Editing a small helical binder for a MobA-like NTP transferase domain

A tryptophan, the largest of the amino acids, sits in a loop at one edge of this binding site. The target is a MobA-like NTP transferase domain-containing protein from Candidatus Paceibacterota, and the site combines nonpolar side chains with several lysines. Every structure and outcome described here came from computational prediction, with nothing measured in the laboratory.

The target sequence: MLNGVRVIILAGGLGKRMGGELPKVLTPLNSKPIIGYLVAELVNLQLPFPPTIVVGAKAEMVRACLGDWYHYVVQSEQLGTGHAVGCAREALMGTADTIVTLYGDHPLVTAKMVERLVAKHRAEQTAMTLGVVKVPDFQDWRQALTNFGRVVRNADGSVARIVEVKDATEEELQITEVNPSYFCFSAEWLWQNVSRLDNTNAQKEYYLTDLLKIAFDQGQKIATIHIEPQEALGINTPLELEKVADFMRQKID

The starting binder, a 66-residue miniprotein: MDELEELYEEIKSEYPDLDDEFLEVVKSGMNYIRDVIGEVKGNPEAREAIIAAMRELIEKYREENQ

A model of the two together, with the target as the first chain:
């Protein structure tokens, strides 16, 4: 039962490498829009409210393609994932106790993973609960996971921080537990803290993952679940599009 | 499936100057909407919904590129 749960899908960004000024999430993947796979999967959750899709430039194209069934929020400036979630604050504050954040360009997320994430979050009563991936190495298809932030754990196994690749040391890059940033939040905690993010990182963006540092500094409880590695696959390049398309064909078999 | 291809060709003929990349987006959107609303053949309301959605998508695309 997912009463009190709302899902935010981050769907901003233009696919300039895909030949123009089109929303990336509308890029065809096996003859359907990339985001279409995620939203279709989320129907299986039977959420009490439709997902909230945070769109950037050309938001009306996304709405035209996907229909009026979803709630749409516009992120008018591409200032990072934390900023995108913050754009939904006014519309969603007070409407749910639990917020799940997902990405429109990550088409292999399953309803079961979302259910497991929420269940863990509620059982542990955390500020944040993370869906993370652990793999033995980054060889073969797992090379697609190398760009995700690294999960650094304390000696007791608890999460200490997430280190983005661009900020990671050579030792930290060897870590094969990664964060695709599938988060479940206490809604009250999220809305109190998303405005505390800063952009003093290399990209000058407000990263959603920096909320983990805030939660840790506050002494908040943080939990994880391990998700299937393929659920973390995202699409930013034509090569990644081909790899995901191949993965989908193999899974159907 | 065949009826969706017929509908696609109808829309494509209505807008003959659209680039191929965008036409693939239109076709993929039609596939998505068909999956959401189900049977299209013999269902004029479903056909109208797909046509209306794709025309809206196309008009927004053309506004952005003018």
């Amino acid at each position: 039962m997912l009463n009190g749960v709302r899902v935010i899908i981050l769907a901003g960004g233009l696919g300039k490498r895909m030949g123009g000024e089109l929303p990336k999430v509308l890029t065809p993947l096996n003859s359907k829009p990339i985001i279409g796979y995620l939203v279709a999967e989320l129907v299986n959750l039977q959420l009490p409210f439709p997902p909230t899709i945070v769109v950037g430039a050309k938001a009306e194209m996304v709405r035209a393609c996907l229909g009026d069934w979803y709630h749409y929020v516009v992120q008018s400036e591409q200032l990072g994932t934390g900023h995108a979630v913050g754009c939904a604050r006014e519309a969603l504050m007070g409407t749910a106790d639990t917020i799940v954040t997902l990405y429109g360009d990550h088409p292999l997320v399953t309803a079961k993973m979302v259910e497991r994430l929420v269940a863990k979050h509620r059982a542990e009563q955390t500020a944040m609960t993370l869906g993370v991936v652990k793999v033995p190495d980054f060889q073969d298809w797992r090379q697609a996971l190398t760009n995700f932030g690294r999960v650094v754990r304390n000696a007791d196994g608890s999460v200490a921080r997430i280190v983005e690749v661009k900020d990671a040391t050579e030792e930290e890059l060897q870590i094969t537990e990664v964060n695709p940033s599938y988060f479940c939040f206490s809604a009250e905690w999220l809305w109190q803290n998303v405005s505390r993010l800063d952009n003093t990182n290399a990209q000058k963006e407000y990263y959603l993952t920096d909320l983990l540092k805030i939660a840790f500094d506050q002494g908040q409880k943080i939990a994880t679940i391990h998700i299937e590695p393929q659920e973390a696959l995202g699409i930013n390049t034509p090569l990644e599009l081909e790899k995901v398309a191949d993965f989908m064909r193999q899974k159907i078999d | 499936m065949d009826e969706l291809e017929e509908l696609y060709e109808e829309i494509k003929s209505e807008y003959p100057d659209l680039d191929d990349e965008f036409l693939e987006v239109v076709k993929s959107g039609m596939n998505y909407i068909r999956d959401v609303i189900g049977e299209v053949k013999g269902n004029p309301e479903a056909r109208e919904a797909i046509i209306a959605a794709m025309r809206e998508l196309i008009e927004k695309y053309r506004e952005e590129n003018q």

The binder began with its second and third helices against the target. The second ran from the target's Leu22, past Pro28 and Lys32, to the tryptophan, Trp69. The third lay along the target's Lys58, Glu60, Met61 and Ala64. Each candidate was made from the best design so far and compared with it.

The first candidate had alanine in place of Val25 and glycine in place of Ala53, and predicted binding was greatly reduced. The binder's Val25 had rested on the target's Pro28, while Ala53 only grazed the target's Ala64. No reliable bound arrangement emerged afterwards. Alanine offers less nonpolar surface than valine, and glycine tends to loosen a helix, so either edit could have been responsible.

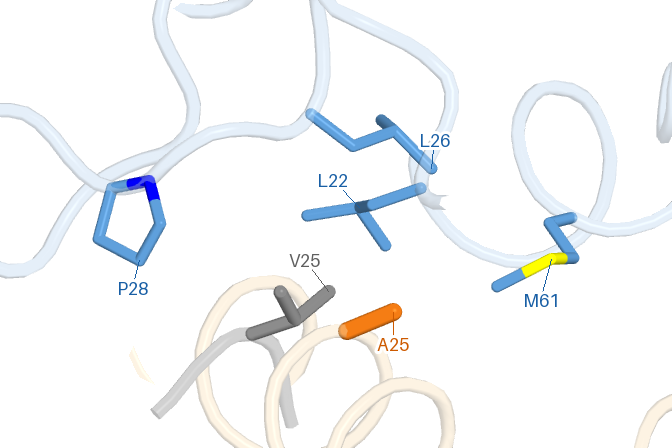
Alanine in place of Val25 near the target's Leu22, Leu26, Pro28 and Met61, with the old side chain gray, the new one orange and target residues blue. Here and below, any dashes link polar atoms that lie close in one sampled model; a bond that most other predictions lack is treated as absent in the text.

Histidine in place of Phe22, together with tyrosine in place of Glu56, came out far behind in the prediction. The binder's Phe22 had lain against the target's Leu22, and Glu56 against its Ala64, but this candidate could not be placed with confidence. A polar histidine may be a poor partner for leucine, or tyrosine may have been awkward at position 56. The pairing left the cause open.

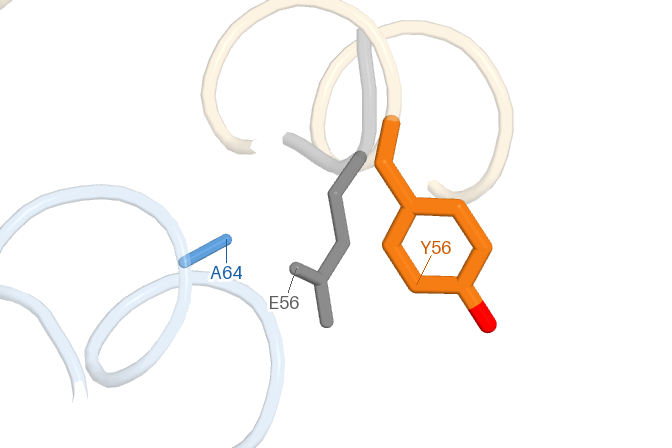
Tyrosine in place of Glu56, laid onto the earlier design's pose, beside the target's Ala64.

With phenylalanine in place of Tyr32, predicted binding was improved. The binder's tyrosine had sat among the target's Pro33, Gly36, Val39 and Leu66 and formed a hydrogen bond to its Tyr70. Phenylalanine kept those neighbours and simply packed against Tyr70, while the binder's Ile37 gained contact with the target's Trp69. Burying a hydroxyl means stripping away its water, and in this largely nonpolar pocket the hydrogen bond may not have repaid that cost. This candidate became the best design so far.

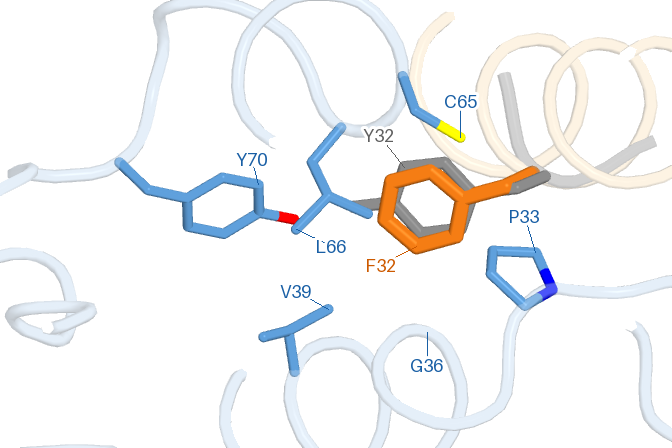
Phenylalanine in place of Tyr32, among the target's Pro33, Gly36, Val39, Cys65, Leu66 and Tyr70.

Leucine in place of Glu64 left predicted binding essentially unchanged. The glutamate had touched the target's Lys58 without forming a salt bridge, and leucine touched both Lys58 and Met61. Near the end of the binder's third helix, extra nonpolar contact apparently counted for little, and the glutamate stayed.

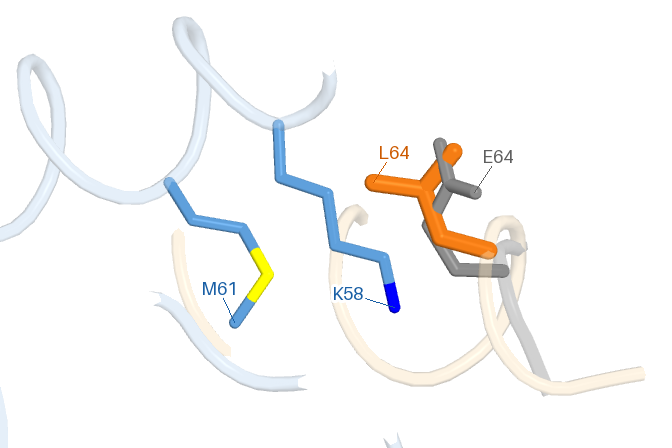
Leucine in place of Glu64, beside the target's Lys58 and Met61.

The next candidate carried aspartate in place of Ser28 and glutamine in place of Asp35, and it fell far behind in the prediction. The binder's Ser28 had nestled against the target's Pro28, Ser31 and Lys32, and Asp35 had formed a salt bridge with that same lysine. No dependable model of the complex resulted. Neutral glutamine cannot keep a salt bridge, and aspartate brought bulk and charge into close quarters, so both edits were plausible causes.

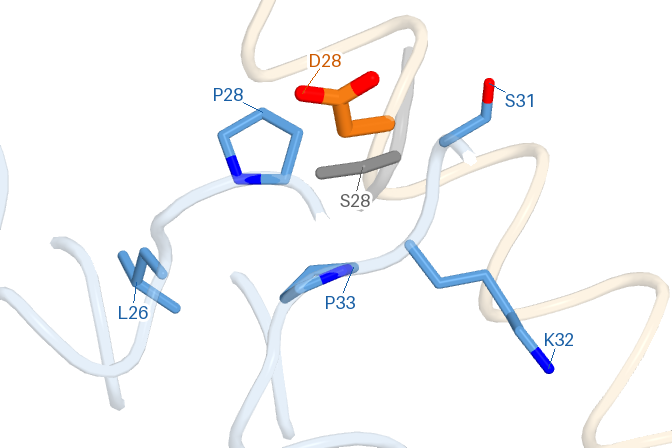
Aspartate in place of Ser28, near the target's Leu26, Pro28, Ser31, Lys32 and Pro33.

Valine in place of Ser28, with no other edit, sharply reduced predicted binding. Valine kept the serine's neighbours and also reached the target's Pro33, while the binder's Glu24 came against the target's Pro28. More contact evidently did not mean a better fit. Valine branches right next to the backbone, and it may have been too wide for a spot where the helix runs close to the target.

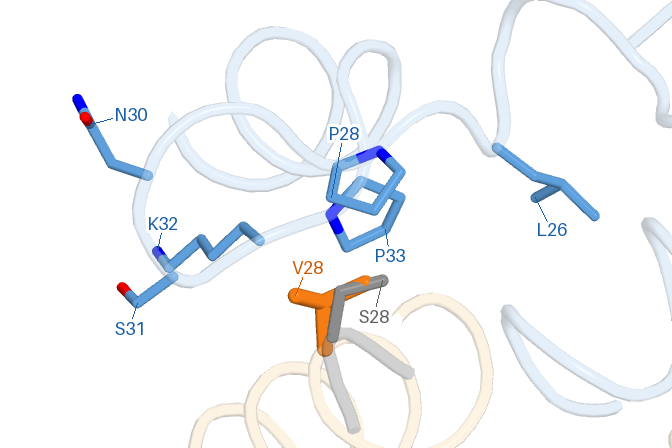
Valine in place of Ser28, near the target's Pro28, Ser31, Lys32 and Pro33.

Alanine in place of Lys27 and threonine in place of Tyr61 together put the binder well behind in the prediction, by a large margin. The binder's Lys27 had only brushed the target's Ser31, whereas Tyr61 had spanned its Leu22 and Met61. The edited binder found no trustworthy position on the target. Losing a broad ring over nonpolar side chains seemed the likelier cause, although neither edit was tested alone.

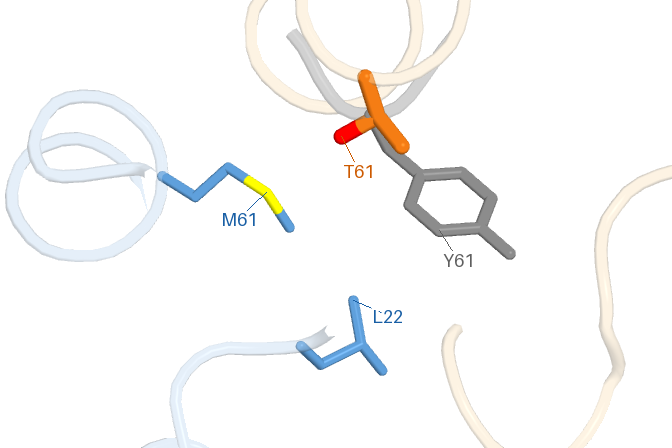
Threonine in place of Tyr61, laid onto the earlier design's pose, near the target's Leu22 and Met61.

Lysine in place of Glu56 made no real difference to predicted binding, and it was not kept. Both side chains lay against the target's Ala64. Since reversing the charge mattered so little, this position probably made its contact through the carbon stem that glutamate and lysine share.

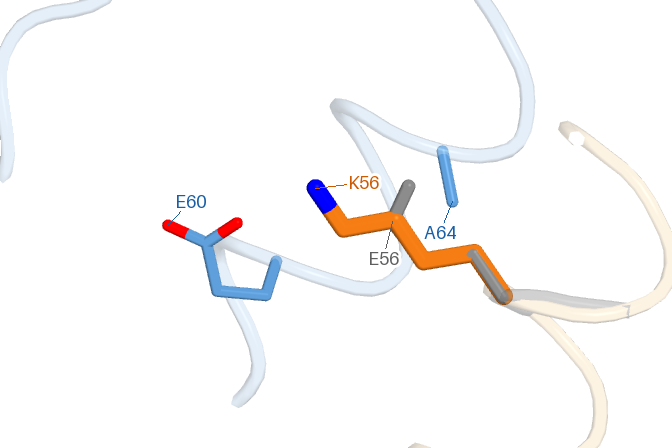
Lysine in place of Glu56, near the target's Glu60 and Ala64.

A candidate with arginine in place of Lys27 and histidine in place of Ala46 came out ahead in the prediction. Arginine only skimmed the target's Ser31, as lysine had, and binder position 46 had no lasting contact with the target before or after. The contacts did not explain the gain, and neither edit could be credited alone. Both were carried forward, joining Phe32 in the best design so far.

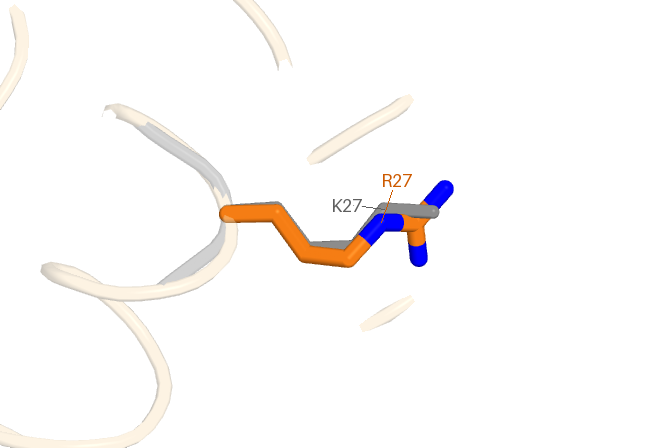
Arginine in place of Lys27, with no target residue close enough to be drawn.

Predicted binding was reduced by glutamate in place of Ala53. The binder's alanine had made only glancing contact with the target's Ala64, but the longer glutamate brought a negative charge close to the target's Asp68. Repulsion between the acids was the likely reason. A position that contributes little contact can still do harm once its side chain grows.

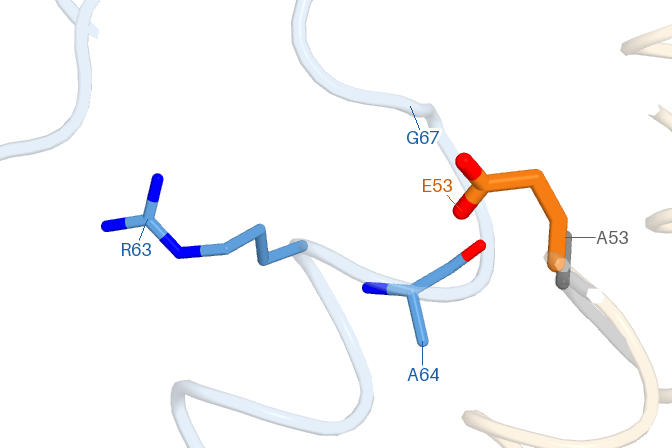
Glutamate in place of Ala53, near the target's Arg63, Ala64 and Gly67.

Alanine in place of Ser28, combined with methionine in place of Val36, left predicted binding about the same. Alanine stayed against the target's Pro28 and Lys32 but lost Ser31. Methionine touched the target's Ala40 instead of Trp69, and the binder's Phe32 lost contact with the target's Tyr70. The result suggested that position 28 could do without a hydroxyl if it stayed small, though the edits might have offset each other. Neither was kept.

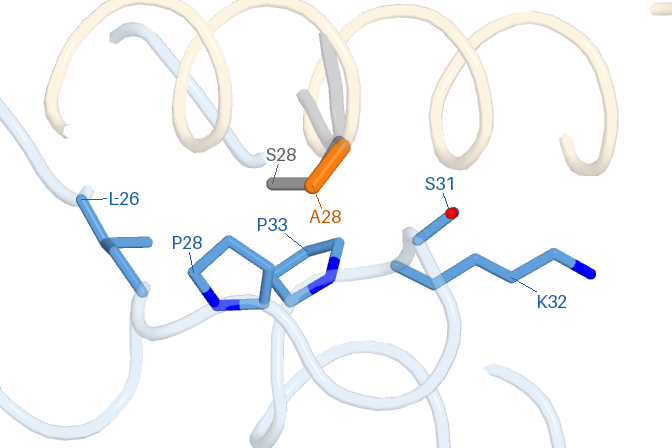
Alanine in place of Ser28, near the target's Leu26, Pro28, Ser31, Lys32 and Pro33.

Threonine in place of Tyr8 and leucine in place of Glu39 brought a large reduction in predicted binding. Neither binder position, one in the first helix and one in a loop, held a steady contact with the target in either form. The interface shifted nonetheless: the binder's Glu24 met the target's Pro28, Ile33 met its Cys65, and Phe32 parted from its Tyr70. The edits may have acted indirectly, by altering how the binder's own helices were held together.

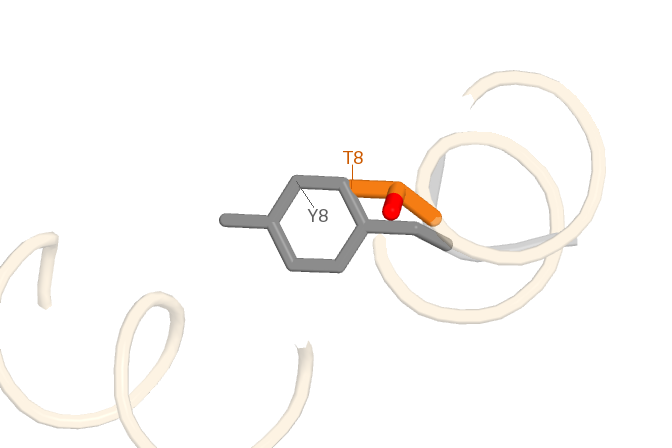
Threonine in place of Tyr8, with no target residue close enough to be drawn.

With isoleucine in place of Val25 and alanine in place of Ser28, the binder came out roughly level in the prediction, and the best design so far stood. Isoleucine extended from the target's Pro28 to its Leu22 and Leu26, while alanine touched its Pro28, Lys32 and Pro33. Because alanine reached Pro33 without apparent harm, valine's earlier trouble at position 28 more likely lay in its bulk than in that contact.

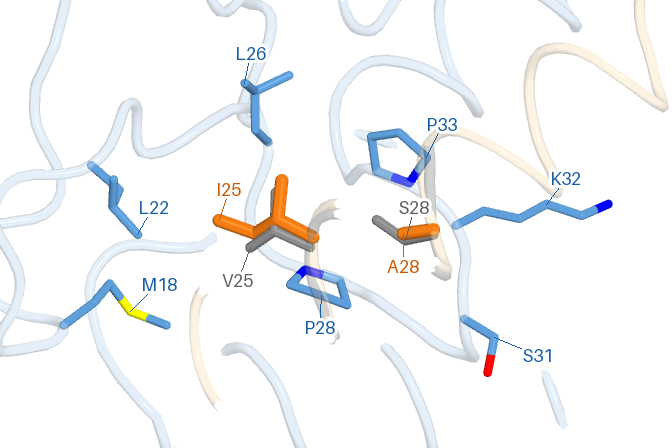
Isoleucine in place of Val25 and alanine in place of Ser28, near the target's Leu22, Leu26, Pro28, Lys32 and Pro33.

Phenylalanine in place of Tyr61 left predicted binding practically unchanged and was not adopted. The ring covered the target's Leu22 and Met61 just as before, so the hydroxyl seemed dispensable. The same exchange had helped the prediction at binder position 32, which showed how much the value of an edit depends on its surroundings.

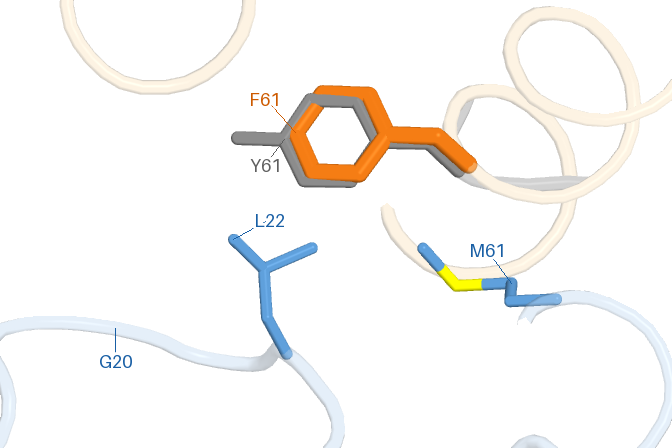
Phenylalanine in place of Tyr61, near the target's Gly20, Leu22 and Met61.

When isoleucine in place of Phe22 accompanied phenylalanine in place of Tyr61, predicted binding was heavily reduced. Both new side chains kept their predecessors' target partners, and the binder's Glu21 also came against the target's Leu22. As the edit at position 61 had been neutral alone, suspicion fell on the isoleucine. Together with the earlier histidine candidate, this suggested that position 22 needed a side chain both flat and nonpolar.

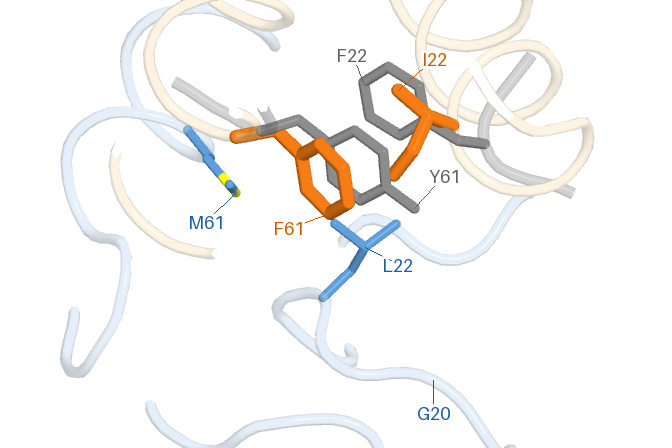
Phenylalanine in place of Tyr61 and isoleucine in place of Phe22, near the target's Gly20, Leu22 and Met61.

Leucine in place of Glu39, paired with phenylalanine in place of Tyr61, also came out far behind in the prediction. The ring at position 61 still lay on the target's Leu22 and Met61, and the loop leucine made no stable target contact. The binder's Phe32 lost the target's Tyr70, but that had also happened in a neutral candidate, so the contacts offered no clear explanation. Leu39 was the probable cause, since both candidates carrying it had suffered large predicted losses.

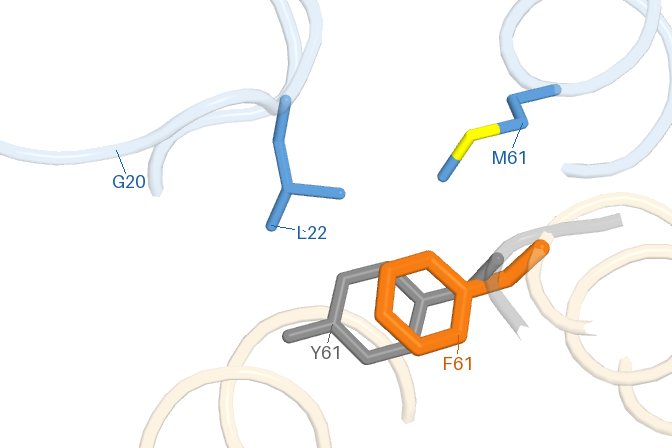
Phenylalanine in place of Tyr61, shown with the target's Gly20, Leu22 and Met61.

Isoleucine in place of Val25, on its own, left predicted binding much as it was. It again added the target's Leu22 and Leu26 to the existing contact with Pro28. There seemed to be room for the extra carbon but no reward for it, and valine was retained.

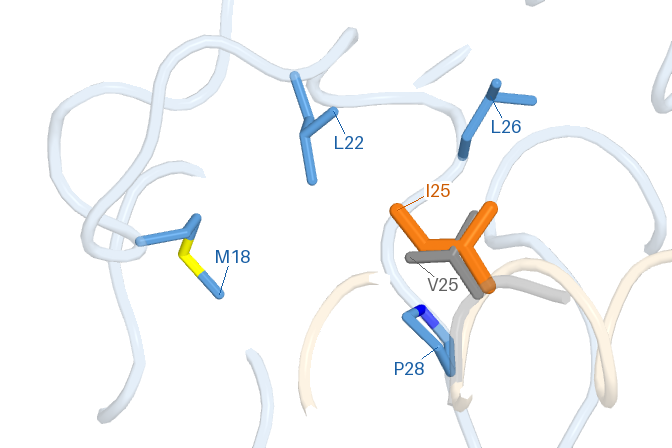
Isoleucine in place of Val25, near the target's Met18, Leu22, Leu26 and Pro28.

The best design overall carried arginine in place of Lys27, phenylalanine in place of Tyr32 and histidine in place of Ala46. It came out far ahead of the starting binder in the prediction, with a confidently modelled interface.

The final sequence: MDELEELYEEIKSEYPDLDDEFLEVVRSGMNFIRDVIGEVKGNPEHREAIIAAMRELIEKYREENQ

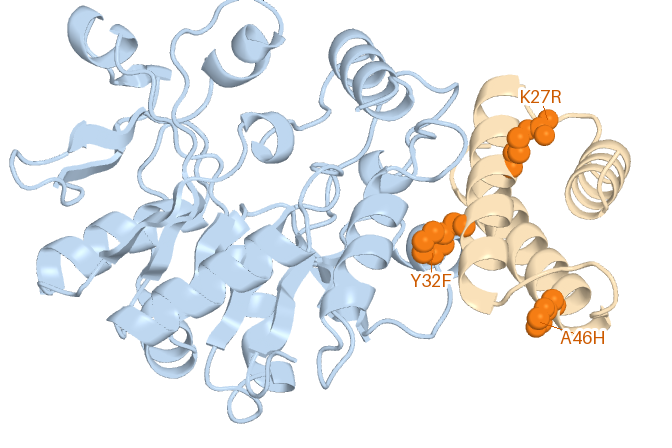
The whole final complex, with the target pale blue, the binder pale orange and the side chains that differ from the start as orange spheres.

For this target, the predictions favored nonpolar rings at key points along the binder. Position 32 did best as phenylalanine, set among the target's Pro33, Gly36, Val39, Leu66 and Tyr70, with the binder's Ile33, Val36 and Ile37 nearby against Trp69. At the other end, the models favored phenylalanine at position 22 and either tyrosine or phenylalanine at 61, covering the target's Leu22 and Met61. Between them, position 25 suited valine or isoleucine over the target's Pro28, and position 28 suited something as small as serine or alanine.

The final model also retained a hydrogen bond from the binder's Asn31 to the backbone of the target's Ser31, and the salt bridge from Asp35 to the target's Lys32, though neither was tested in isolation. Binder positions 56 and 64 accepted some change, while Arg27 and His46 were favored as a pair for reasons that remained unclear. The predictions argued against a bulkier side chain at position 28, an acid at 53 near the target's Asp68, and probably both the loss of a nonpolar ring at 22 or 61 and a leucine in the loop at 39.